A Nanobody Facing a Rhodanese Domain-Containing Protein

The target is a rhodanese domain-containing protein from Pseudomonadota, possibly one domain of a longer chain.

Target sequence: MRINSLLSLFALSALMAALPARAAEDTPNSIPGGTFVSVDQAKAQFDKGAVFVDARVAAEYAEKHIKGALNVPFKEEFPKVAKTGPGDKMDLGKLPADKNKVLVFYCNGSPCWKGYKGADQAIKAGYKKVSWFRDGMPAWEGKGLPTE

Starting nanobody, numbered straight along the chain: QVQLVESGGGSVQAGGSLRLSCAASGNIRSVSAFGWFRQGPGKEREGVASIRTSNGGTYYTDSVKGRFTISQDNAKNTIYLQMNSLKPEDTAMYFCAGWNLREVDDETEYLLDYWGRGTQVTVSS

Backbone model:
């Protein structure tokens, strides 16, 4: 065994650990235990009767939302971060009782964490078919898709 | 319209302490909460501590409770983060932030947010 090979592996590991990772200011393109969907994929699920869940505040929902969406606001203690804490909350009782329903969570596009965190909490609560629609209302409206 | 400038970062041995300062200027009366956020190497940005300007209420992420204290000095327009019993896991770029929010019936509406450029904290084992 050559010492150079072990030293290279150790040095590479140290470099990766020492390199600063960029914080994602925007939400991820994936969600553990769920499915990331584009606007076209979200529309396909809409056409199949998926339940859209609007995680925005009631005032934004009342102004305009995806046609037929439920408003289940997600209250964030810290904005613009992935990690949830005891101060974050969403009323799970507003979601369909059937945990096999297809749910599509959204908010105000890729900078909005409310939809991501709402989807994550639904997955952790045992909902089996949760989609994360990252591009949210701006993409939906930009394609002229059904709103109310 | 609001500018936030962090200071007080640096290097410290595990178990040590640092105090971060965030000098706020501009239309700071419009800010309803201030907070500290951090991003460690290879990690997502996370909230650390926040303080509501209306009632002084504070919130801490679990990993810093009992070790960190957020406070506000209105006479100096400065927000502090006292960090005690520091651990290597606290190594991060620390950011001061301020945001406008309107709370209606347990709902929060974010109107604007402001961010500093950050100050580095490094904790050696």
């Amino acid at each position: 065994m050559r010492i150079n090979s072990l030293l290279s592996l150790f040095a590479l590991s140290a470099l990766m650990a020492a390199l600063p990772a960029r914080a994602a200011e925007d939400t991820p393109n994936s969600i553990p235990g769920g499915t990331f969907v584009s606007v076209d994929q979200a529309k396909a699920q809409f056409d199949k009767g998926a339940v859209f869940v609007d995680a925005r505040v009631a005032a934004e929902y009342a102004e305009k939302h995806i046609k037929g969406a439920l408003n289940v606001p997600f209250k964030e203690e810290f904005p613009k971060v992935a990690k949830t804490g005891p101060g974050d909350k969403m009323d799970l009782g507003k979601l369909p009782a059937d945990k096999n329903k297809v749910l599509v969570f959204y908010c105000n596009g890729s900078p909005c964490w409310k939809g991501y965190k709402g989807a994550d909490q639904a997955i952790k609560a045992g909902y089996k078919k949760v989609s994360w629609f990252r591009d949210g209302m701006p993409a939906w409206e930009g394609k002229g898709l059904p709103t109310e | 319209q609001v500018q936030l400038v962090e200071s007080g970062g640096g290097s410290v041995q595990a178990g040590g302490s640092l105090r971060l300062s965030c000098a706020a200027s501009g239309n700071i009366r419009s800010v309803s909460a201030f907070g500290w956020f951090r991003q460690g190497p290879g990690k997502e940005r996370e909230g650390v501590a926040s303080i509501r300007t209306s009632n002084g209420g504070t919130y801490y992420t679990d990993s810093v409770k009992g070790r960190f204290t957020i406070s506000q000095d209105n006479a100096k327009n400065t927000i502090y983060l006292q960090m005690n019993s520091l651990k290597p896991e606290d190594t991060a770029m620390y950011f001061c932030a301020g945001w406008n929010l309107r709370e209606v019936d347990d709902e929060t509406e974010y109107l604007l947010d402001y961010w500093g450029r950050g100050t580095q904290v490094t904790v050696s084992s």

Every structure and every effect described here is computed at the modelled binding interface; none has been measured.

The first mutant carries two edits in CDR3, tryptophan 99 to phenylalanine and tyrosine 110 to arginine. In the starting design, the first baseline, Trp99 packs against the target's Pro79. Tyr110 packs against target Glu76, Pro79 and Lys114, and its side chain hydrogen-bonds to the backbone of Glu76. The pair is computed to be unfavorable, and the baseline stands. The model does not place either new side chain reliably. Arginine brings positive charge toward target Lys114, which may contribute.

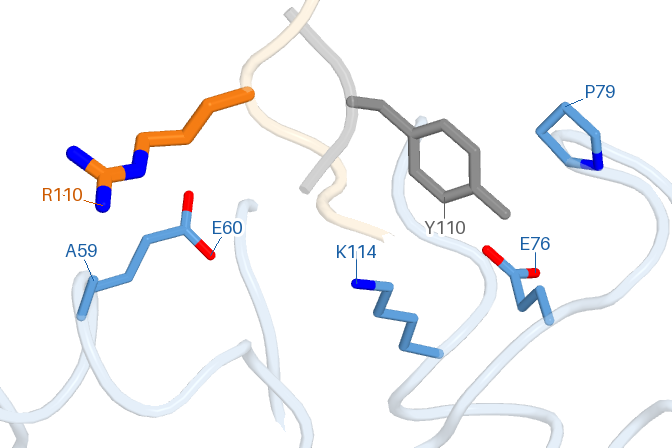
Tyrosine 110 to arginine, old side chain gray and new one orange, with target residues including Glu76, Pro79 and Lys114 in blue. Here and below, any dashes link polar atoms that lie close in one sampled model; the text goes by what most predictions agree on, which may be fewer bonds.

The next mutant changes glutamate 107 to leucine and glutamate 109 to tyrosine, both in CDR3. Glu107 packs on target Ala58 and Pro73 and hydrogen-bonds through its side chain to the backbone of Ala58; Glu109 rests against target Val57. Predicted binding is reduced, so the baseline is kept. Neither replacement has a dependable position in the model. Leucine's side chain cannot form hydrogen bonds, a plausible part of the cost.

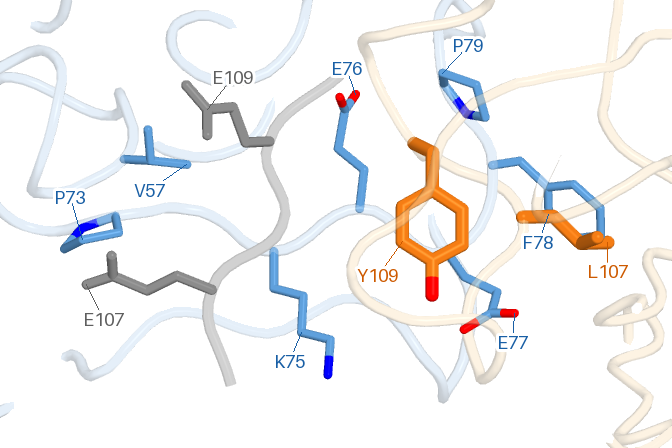
Glutamate 107 to leucine and glutamate 109 to tyrosine, near target residues including Val57, Pro73 and Lys75.

Arginine 52 to tyrosine, in CDR2, is now combined with threonine 108 to aspartate, in CDR3. Arg52 has no lasting contact with the target in this baseline, while the backbone of Thr108 hydrogen-bonds to target Lys114. This mutant is computed to be unfavorable and is set aside. The new side chains cannot be placed with confidence, and the contacts offer no clear reason: an acid near a lysine would not seem a poor match by charge alone.

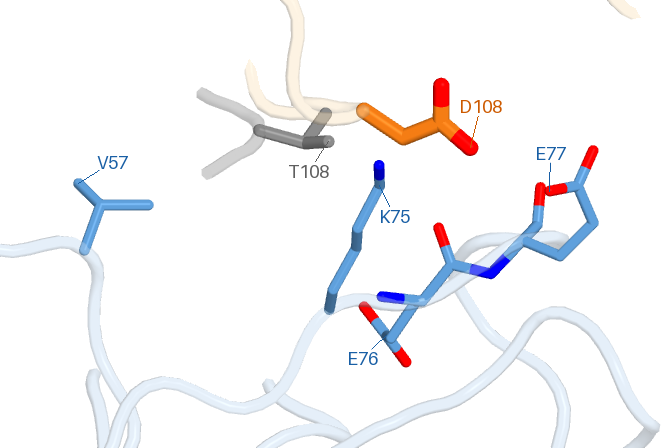
Threonine 108 to aspartate, with target residues Val57, Lys75, Glu76 and Glu77.

In another mutant of the same baseline, arginine 52 becomes isoleucine and tyrosine 110 becomes arginine. As before, Arg52 makes no steady contact, and Tyr110 holds target Glu76, Pro79 and Lys114. Predicted binding is reduced again, and the baseline does not change. The placement of both residues remains uncertain. Position 110 loses its aromatic ring and gains a positive charge near target Lys114, which may be part of the problem, although the edit at 52 cannot be excluded.

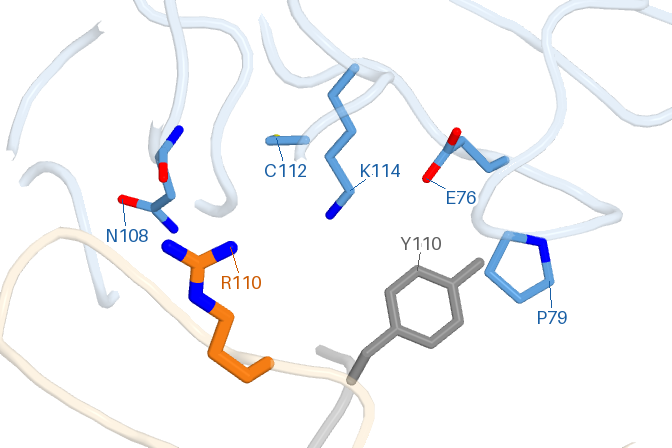
Tyrosine 110 to arginine, with target residues including Glu76, Pro79 and Lys114.

Two CDR3 acids are edited next: aspartate 106 to valine and aspartate 113 to glutamate. Asp106 makes only passing contact with target Lys75 and Lys89, whereas Asp113 forms a salt bridge with target Lys80. The combination is computed to be unfavorable, leaving the baseline in place. No trustworthy position emerges for either new side chain. Valine removes a negative charge from the neighborhood of two lysines, while glutamate preserves one, so the first edit is the easier to suspect. The pair does not prove it.

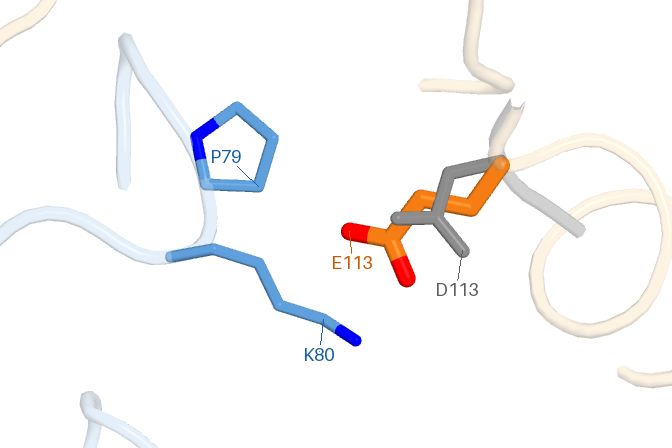
Aspartate 113 to glutamate, with target residues Pro79 and Lys80.

The following mutant alters CDR2, with serine 50 to leucine and tyrosine 59 to tryptophan. Ser50 hydrogen-bonds to target Glu77 and packs on Phe78; Tyr59 packs on the same two target residues. Predicted binding is reduced, and the baseline is retained. The model is unsure where the larger side chains go. Leucine gives up serine's hydrogen-bonding group and adds bulk, either of which could count against it here.

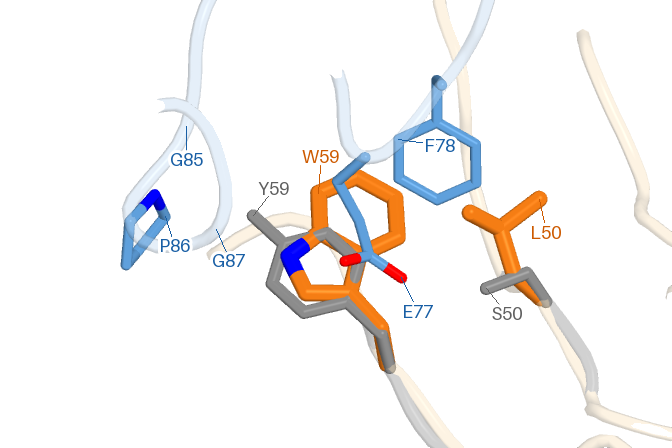
Serine 50 to leucine and tyrosine 59 to tryptophan, with target residues including Glu77, Phe78 and Pro86.

Back in CDR3, tryptophan 99 to isoleucine is paired with glutamate 109 to tyrosine. Trp99 covers target Pro79, and Glu109 lies against target Val57. The mutant is computed to be unfavorable, and the baseline holds. Once more the new residues lack a reliable pose. Isoleucine is smaller than tryptophan and not aromatic, so weaker cover over Pro79 is one possible reason.

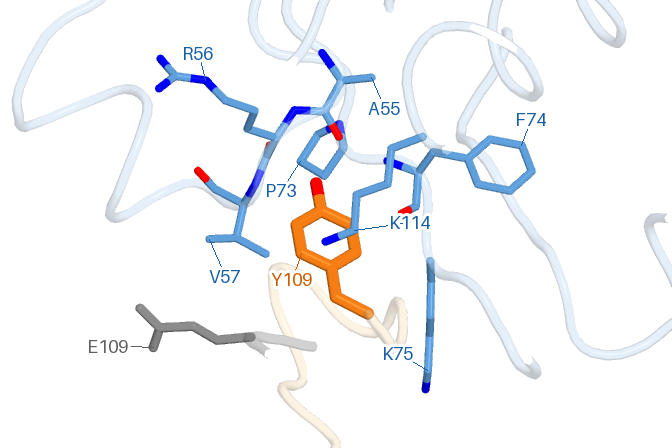
Glutamate 109 to tyrosine, with target residues including Val57, Lys75 and Lys114.

The next two edits each lengthen an acid in CDR3: aspartate 105 to glutamate and aspartate 113 to glutamate. Asp105 has no steady target contact; Asp113 has its salt bridge with target Lys80. Predicted binding is improved, and this mutant becomes the baseline. The pose shifts. Glu105 still lacks a steady contact, and Glu113 packs on Lys80 without the salt bridge. Trp99 gains packing on target Phe78, while Glu107 loses its contacts with Ala58 and the backbone of Thr108 its hydrogen bond to Lys114. The added aromatic contact may outweigh those losses. Since glutamate 113 also appeared in an unfavorable pair, its effect seems to depend on its company.

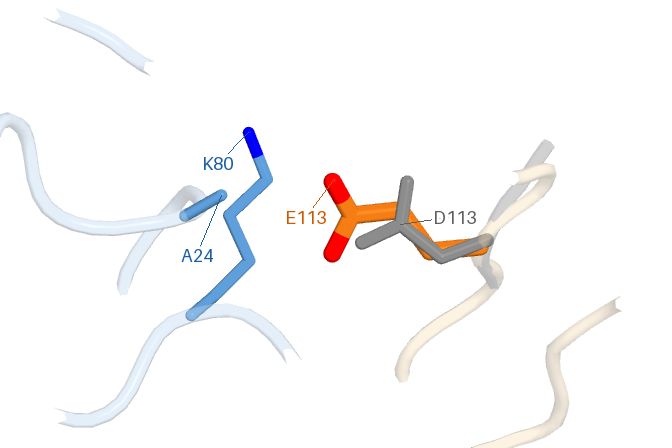
Aspartate 113 to glutamate, the old binder laid onto the new pose, with target residues Ala24 and Lys80.

On this new baseline, arginine 52 is changed to glutamine and glutamate 103 to aspartate. Arg52, in CDR2, now forms a salt bridge with target Glu77; Glu103, in CDR3, only grazes target Lys75. Predicted binding is strongly reduced, and the baseline stays. Neither replacement is confidently positioned. Glutamine is neutral and cannot form a salt bridge with Glu77, a likely contributor, though the shorter acid at 103 may matter too.

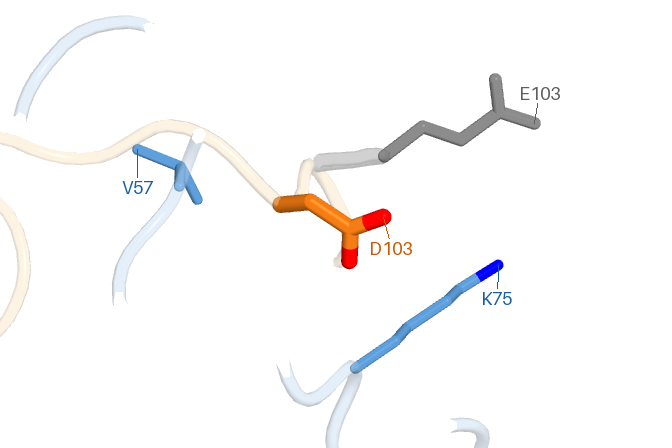
Glutamate 103 to aspartate, with target residues Val57 and Lys75.

Arginine 52 to glycine and tryptophan 99 to threonine make up the next mutant. The arginine pairs with target Glu77, and the tryptophan packs on target Phe78 and Pro79. Together the edits are computed to be highly unfavorable, and the baseline remains. The model finds no secure arrangement for the altered residues. Glycine has no charged side chain and threonine no aromatic ring, so both contacts are probably weakened, in proportions the pair cannot reveal.

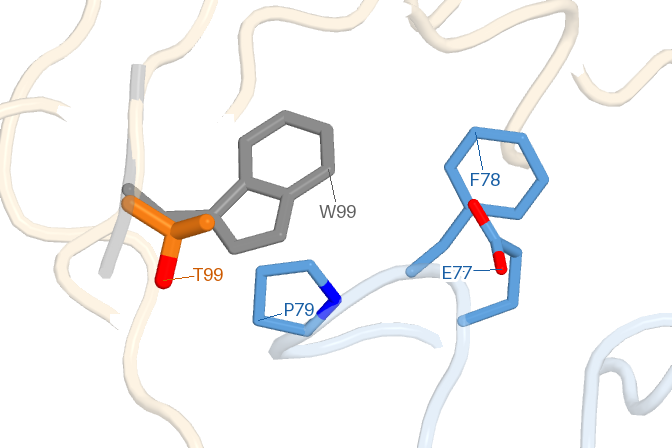
Tryptophan 99 to threonine, with target residues Glu77, Phe78 and Pro79.

Valine 104 to threonine now joins glutamate 109 to tyrosine in CDR3. Val104 touches target Val57 only lightly, and Glu109 has no steady contact in this baseline. Predicted binding is strongly improved, and the mutant is carried forward as the baseline. In a shifted pose, Tyr109 packs on target Val57 and Glu60, the backbones of Thr104 and Glu105 hydrogen-bond to Lys75, and Glu105 forms a salt bridge with Lys89. Asp62 packs on Pro86. In exchange, Ser50 loses its contacts with Glu77 and Phe78, and Tyr59 its packing on Gly87. Tyrosine's larger, aromatic surface probably helps, although the same edit sat in two unfavorable pairs in the earlier pose.

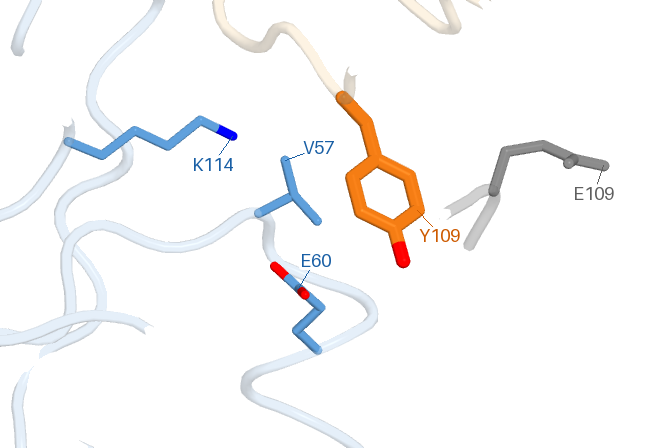
Glutamate 109 to tyrosine, the old binder laid onto the new pose, with target residues Val57, Glu60 and Lys114.

Two phenylalanines are introduced next, at threonine 108 and tyrosine 110. Thr108 packs on target Lys75, its side chain hydrogen-bonds to the backbone of Glu76, and its own backbone bonds to Lys114. Tyr110 packs on Glu76 and Pro79 and hydrogen-bonds to the backbones of Glu76 and Glu77. The mutant is computed to be highly unfavorable, so the baseline is unchanged. Phe108 keeps only Lys75; Phe110 packs on Glu76, Phe78 and Pro79. Ser50 and Tyr59 gain contacts with Phe78, but the backbone bonds of residues 104 and 105 to Lys75 disappear. Phenylalanine lacks tyrosine's hydroxyl, which likely explains the lost hydrogen bonds at 110.

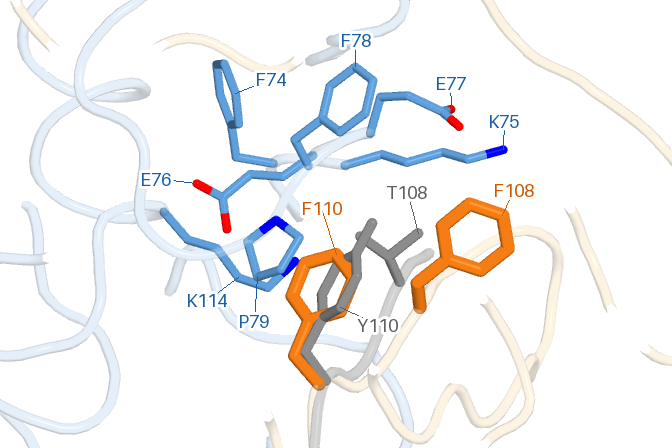
Threonine 108 to phenylalanine and tyrosine 110 to phenylalanine, with target residues including Lys75, Glu76 and Pro79.

Alanine 33 to lysine, in CDR1, is combined with threonine 108 to isoleucine. Ala33 has no steady contact; Thr108 has the packing and hydrogen bonds just described. Predicted binding is improved, and this mutant becomes the baseline. Lys33 forms a salt bridge with target Glu77 and hydrogen-bonds to its backbone, while Ile108 keeps only the packing on Lys75. Ser50 regains Glu77 and Phe78, and Arg52 again pairs with Glu77. Phe37 loses Pro79, and Glu107 loses Pro73. The new positive charge beside Glu77 is the likeliest benefit, apparently enough to offset the hydrogen bonds lost at 108.

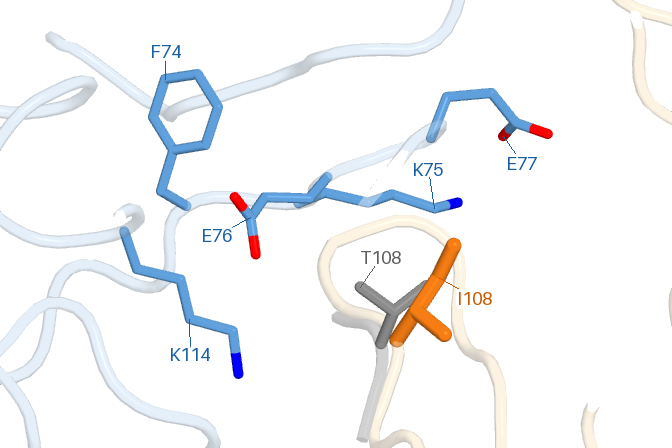
Threonine 108 to isoleucine, with target residues including Lys75, Glu76 and Lys114.

In the next mutant, threonine 104 becomes tryptophan and tyrosine 110 becomes lysine. The backbone of Thr104 hydrogen-bonds to target Lys75; Tyr110 packs on Pro79 and bonds to the backbones of Glu76 and Glu77. Predicted binding is strongly reduced, and the baseline stays. Trp104 packs on Ala59, but Lys110 has no steady contact. Elsewhere, Arg52 loses its salt bridge with Glu77. Lysine lacks the aromatic ring that tyrosine sets against Pro79, a probable part of the loss.

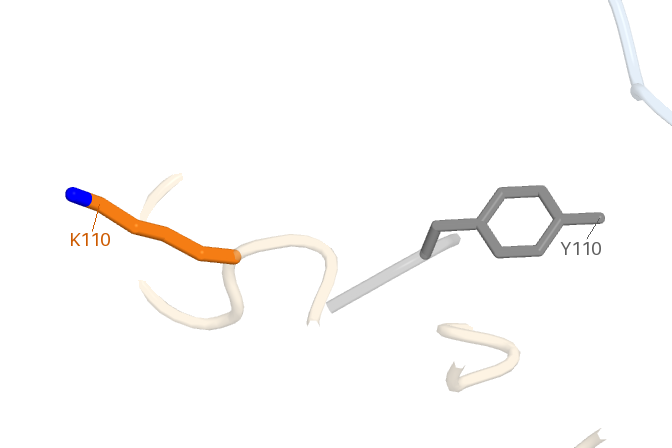
Tyrosine 110 to lysine, the old binder laid onto the new pose, with no target residue close enough to be drawn.

Lysine 33 to glutamine is tested alongside glutamate 107 to glycine. Lys33 holds target Glu77 by charge and by a hydrogen bond to its backbone. Glu107 packs on Val57, and its side chain hydrogen-bonds to the backbone of Ala58. The pair is computed to be highly unfavorable, and the baseline is kept. The new residues have no reliable placement. Glutamine lacks lysine's charge, and glycine has no side chain to replace glutamate's contacts; both changes may contribute.

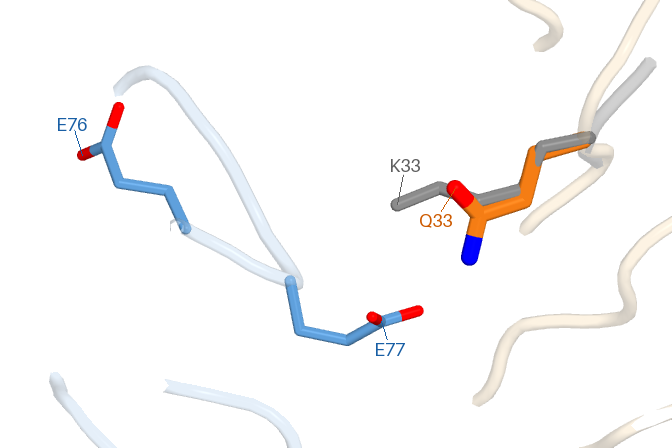
Lysine 33 to glutamine, with target residues Glu76 and Glu77.

Leucine then replaces two tyrosines, tyrosine 59 in CDR2 and tyrosine 110 in CDR3. Tyr59 packs on target Glu77, Pro86 and Gly87; Tyr110 packs on Pro79 and bonds to the backbones of Glu76 and Glu77. Predicted binding is reduced, and the baseline persists. Leu59 still packs on Glu77 and Pro86 and adds Phe78, while Leu110 keeps Pro79 but loses both hydrogen bonds. Leucine's lack of a hydroxyl at 110 is a reasonable suspect.

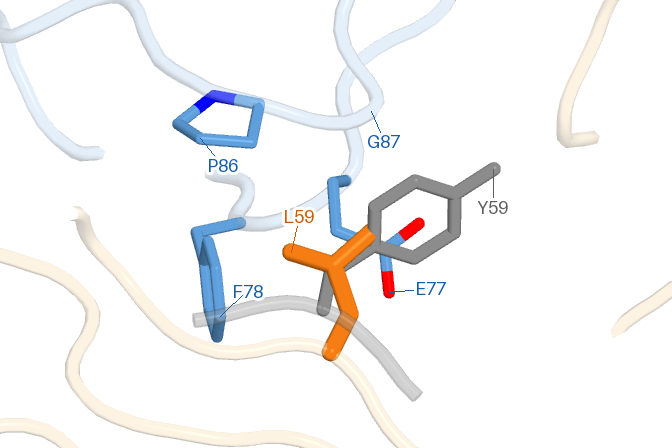
Tyrosine 59 to leucine, with target residues Glu77, Phe78, Pro86 and Gly87.

Leucine 101 to methionine and tyrosine 109 to glutamate come next, both in CDR3. Leu101 makes no steady contact, whereas Tyr109 packs on target Val57, Ala59 and Glu60. Predicted binding is essentially unchanged, and the baseline is not replaced. Met101 is equally without contact, and Glu109 keeps only Val57. The contacts do not explain why losing the other two costs so little.

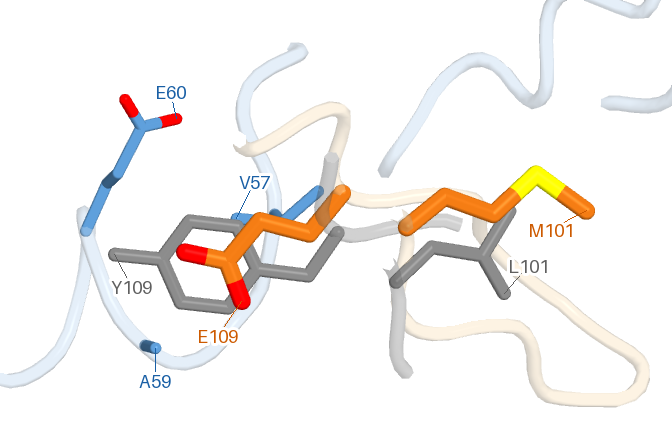
Leucine 101 to methionine and tyrosine 109 to glutamate, with target residues Val57, Ala59 and Glu60.

The last mutant changes tyrosine 109 to leucine and glutamate 113 to glycine. Tyr109 has the three contacts just named; Glu113 packs on target Lys80 and forms a salt bridge with it. Predicted binding is strongly reduced, and the baseline stands. Neither new residue keeps a steady contact, and in the shifted pose Arg52 loses its salt bridge with Glu77. Glycine cannot supply the charge that faces Lys80, a likely contributor.

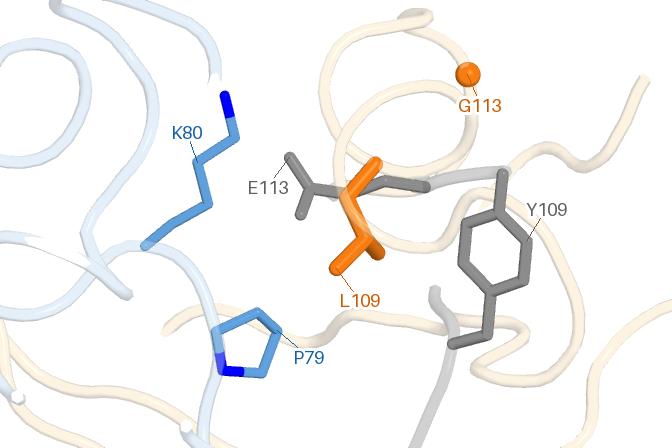
Tyrosine 109 to leucine and glutamate 113 to glycine, the old binder laid onto the new pose, with target residues Pro79 and Lys80.

The overall best is therefore the mutant that introduced Lys33 and Ile108, which also carries Thr104, Glu105, Tyr109 and Glu113. Its predicted binding is strongly improved over the starting design.

Final sequence: QVQLVESGGGSVQAGGSLRLSCAASGNIRSVSKFGWFRQGPGKEREGVASIRTSNGGTYYTDSVKGRFTISQDNAKNTIYLQMNSLKPEDTAMYFCAGWNLRETEDEIYYLLEYWGRGTQVTVSS

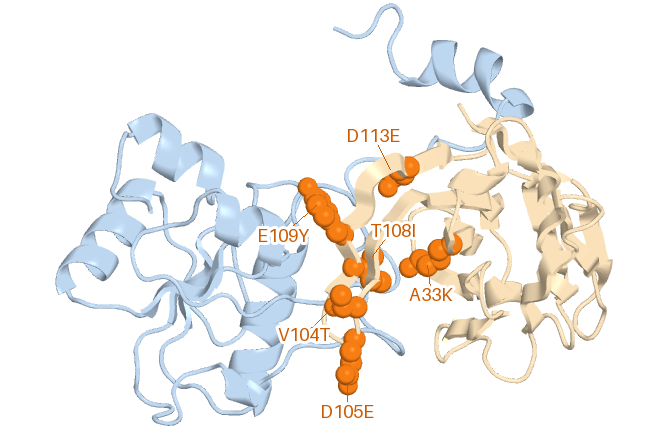
The whole final complex, target pale blue and binder pale orange, with side chains that differ from the start shown as orange spheres.

What this target wants, according to the predictions, is a binder that matches its charges and covers its hydrophobic loop. Around target Glu77, they favor basic side chains at 33 and 52, with the small, polar Ser50 beside them. Facing the target's lysines, they favor acids: Glu113 at Lys80, Glu105 and Asp106 at Lys89, and Glu103 at Lys75. Glu107 serves differently, reaching Val57 and the backbone of Ala58.

Aromatic residues suit the surface around Phe78, Pro79 and Pro86, with Trp99 and Tyr59 the favored choices. Tyr110 adds hydrogen bonds to its packing, and every mutant that replaced it was predicted to be worse. Position 109 is less strict: tyrosine entered with a large predicted gain, yet glutamate was about as good in the final setting. At 108, isoleucine is accepted alongside Lys33. Framework residues Phe37, Arg45 and Glu46 also touch the target, but they were never edited.

The predictions advise against neutral residues at 33 or 52, smaller side chains at 99, loss of the acid at 113, and any tested substitute for Tyr110. Because the edits always came in pairs, these remain leanings for single positions, not settled rules.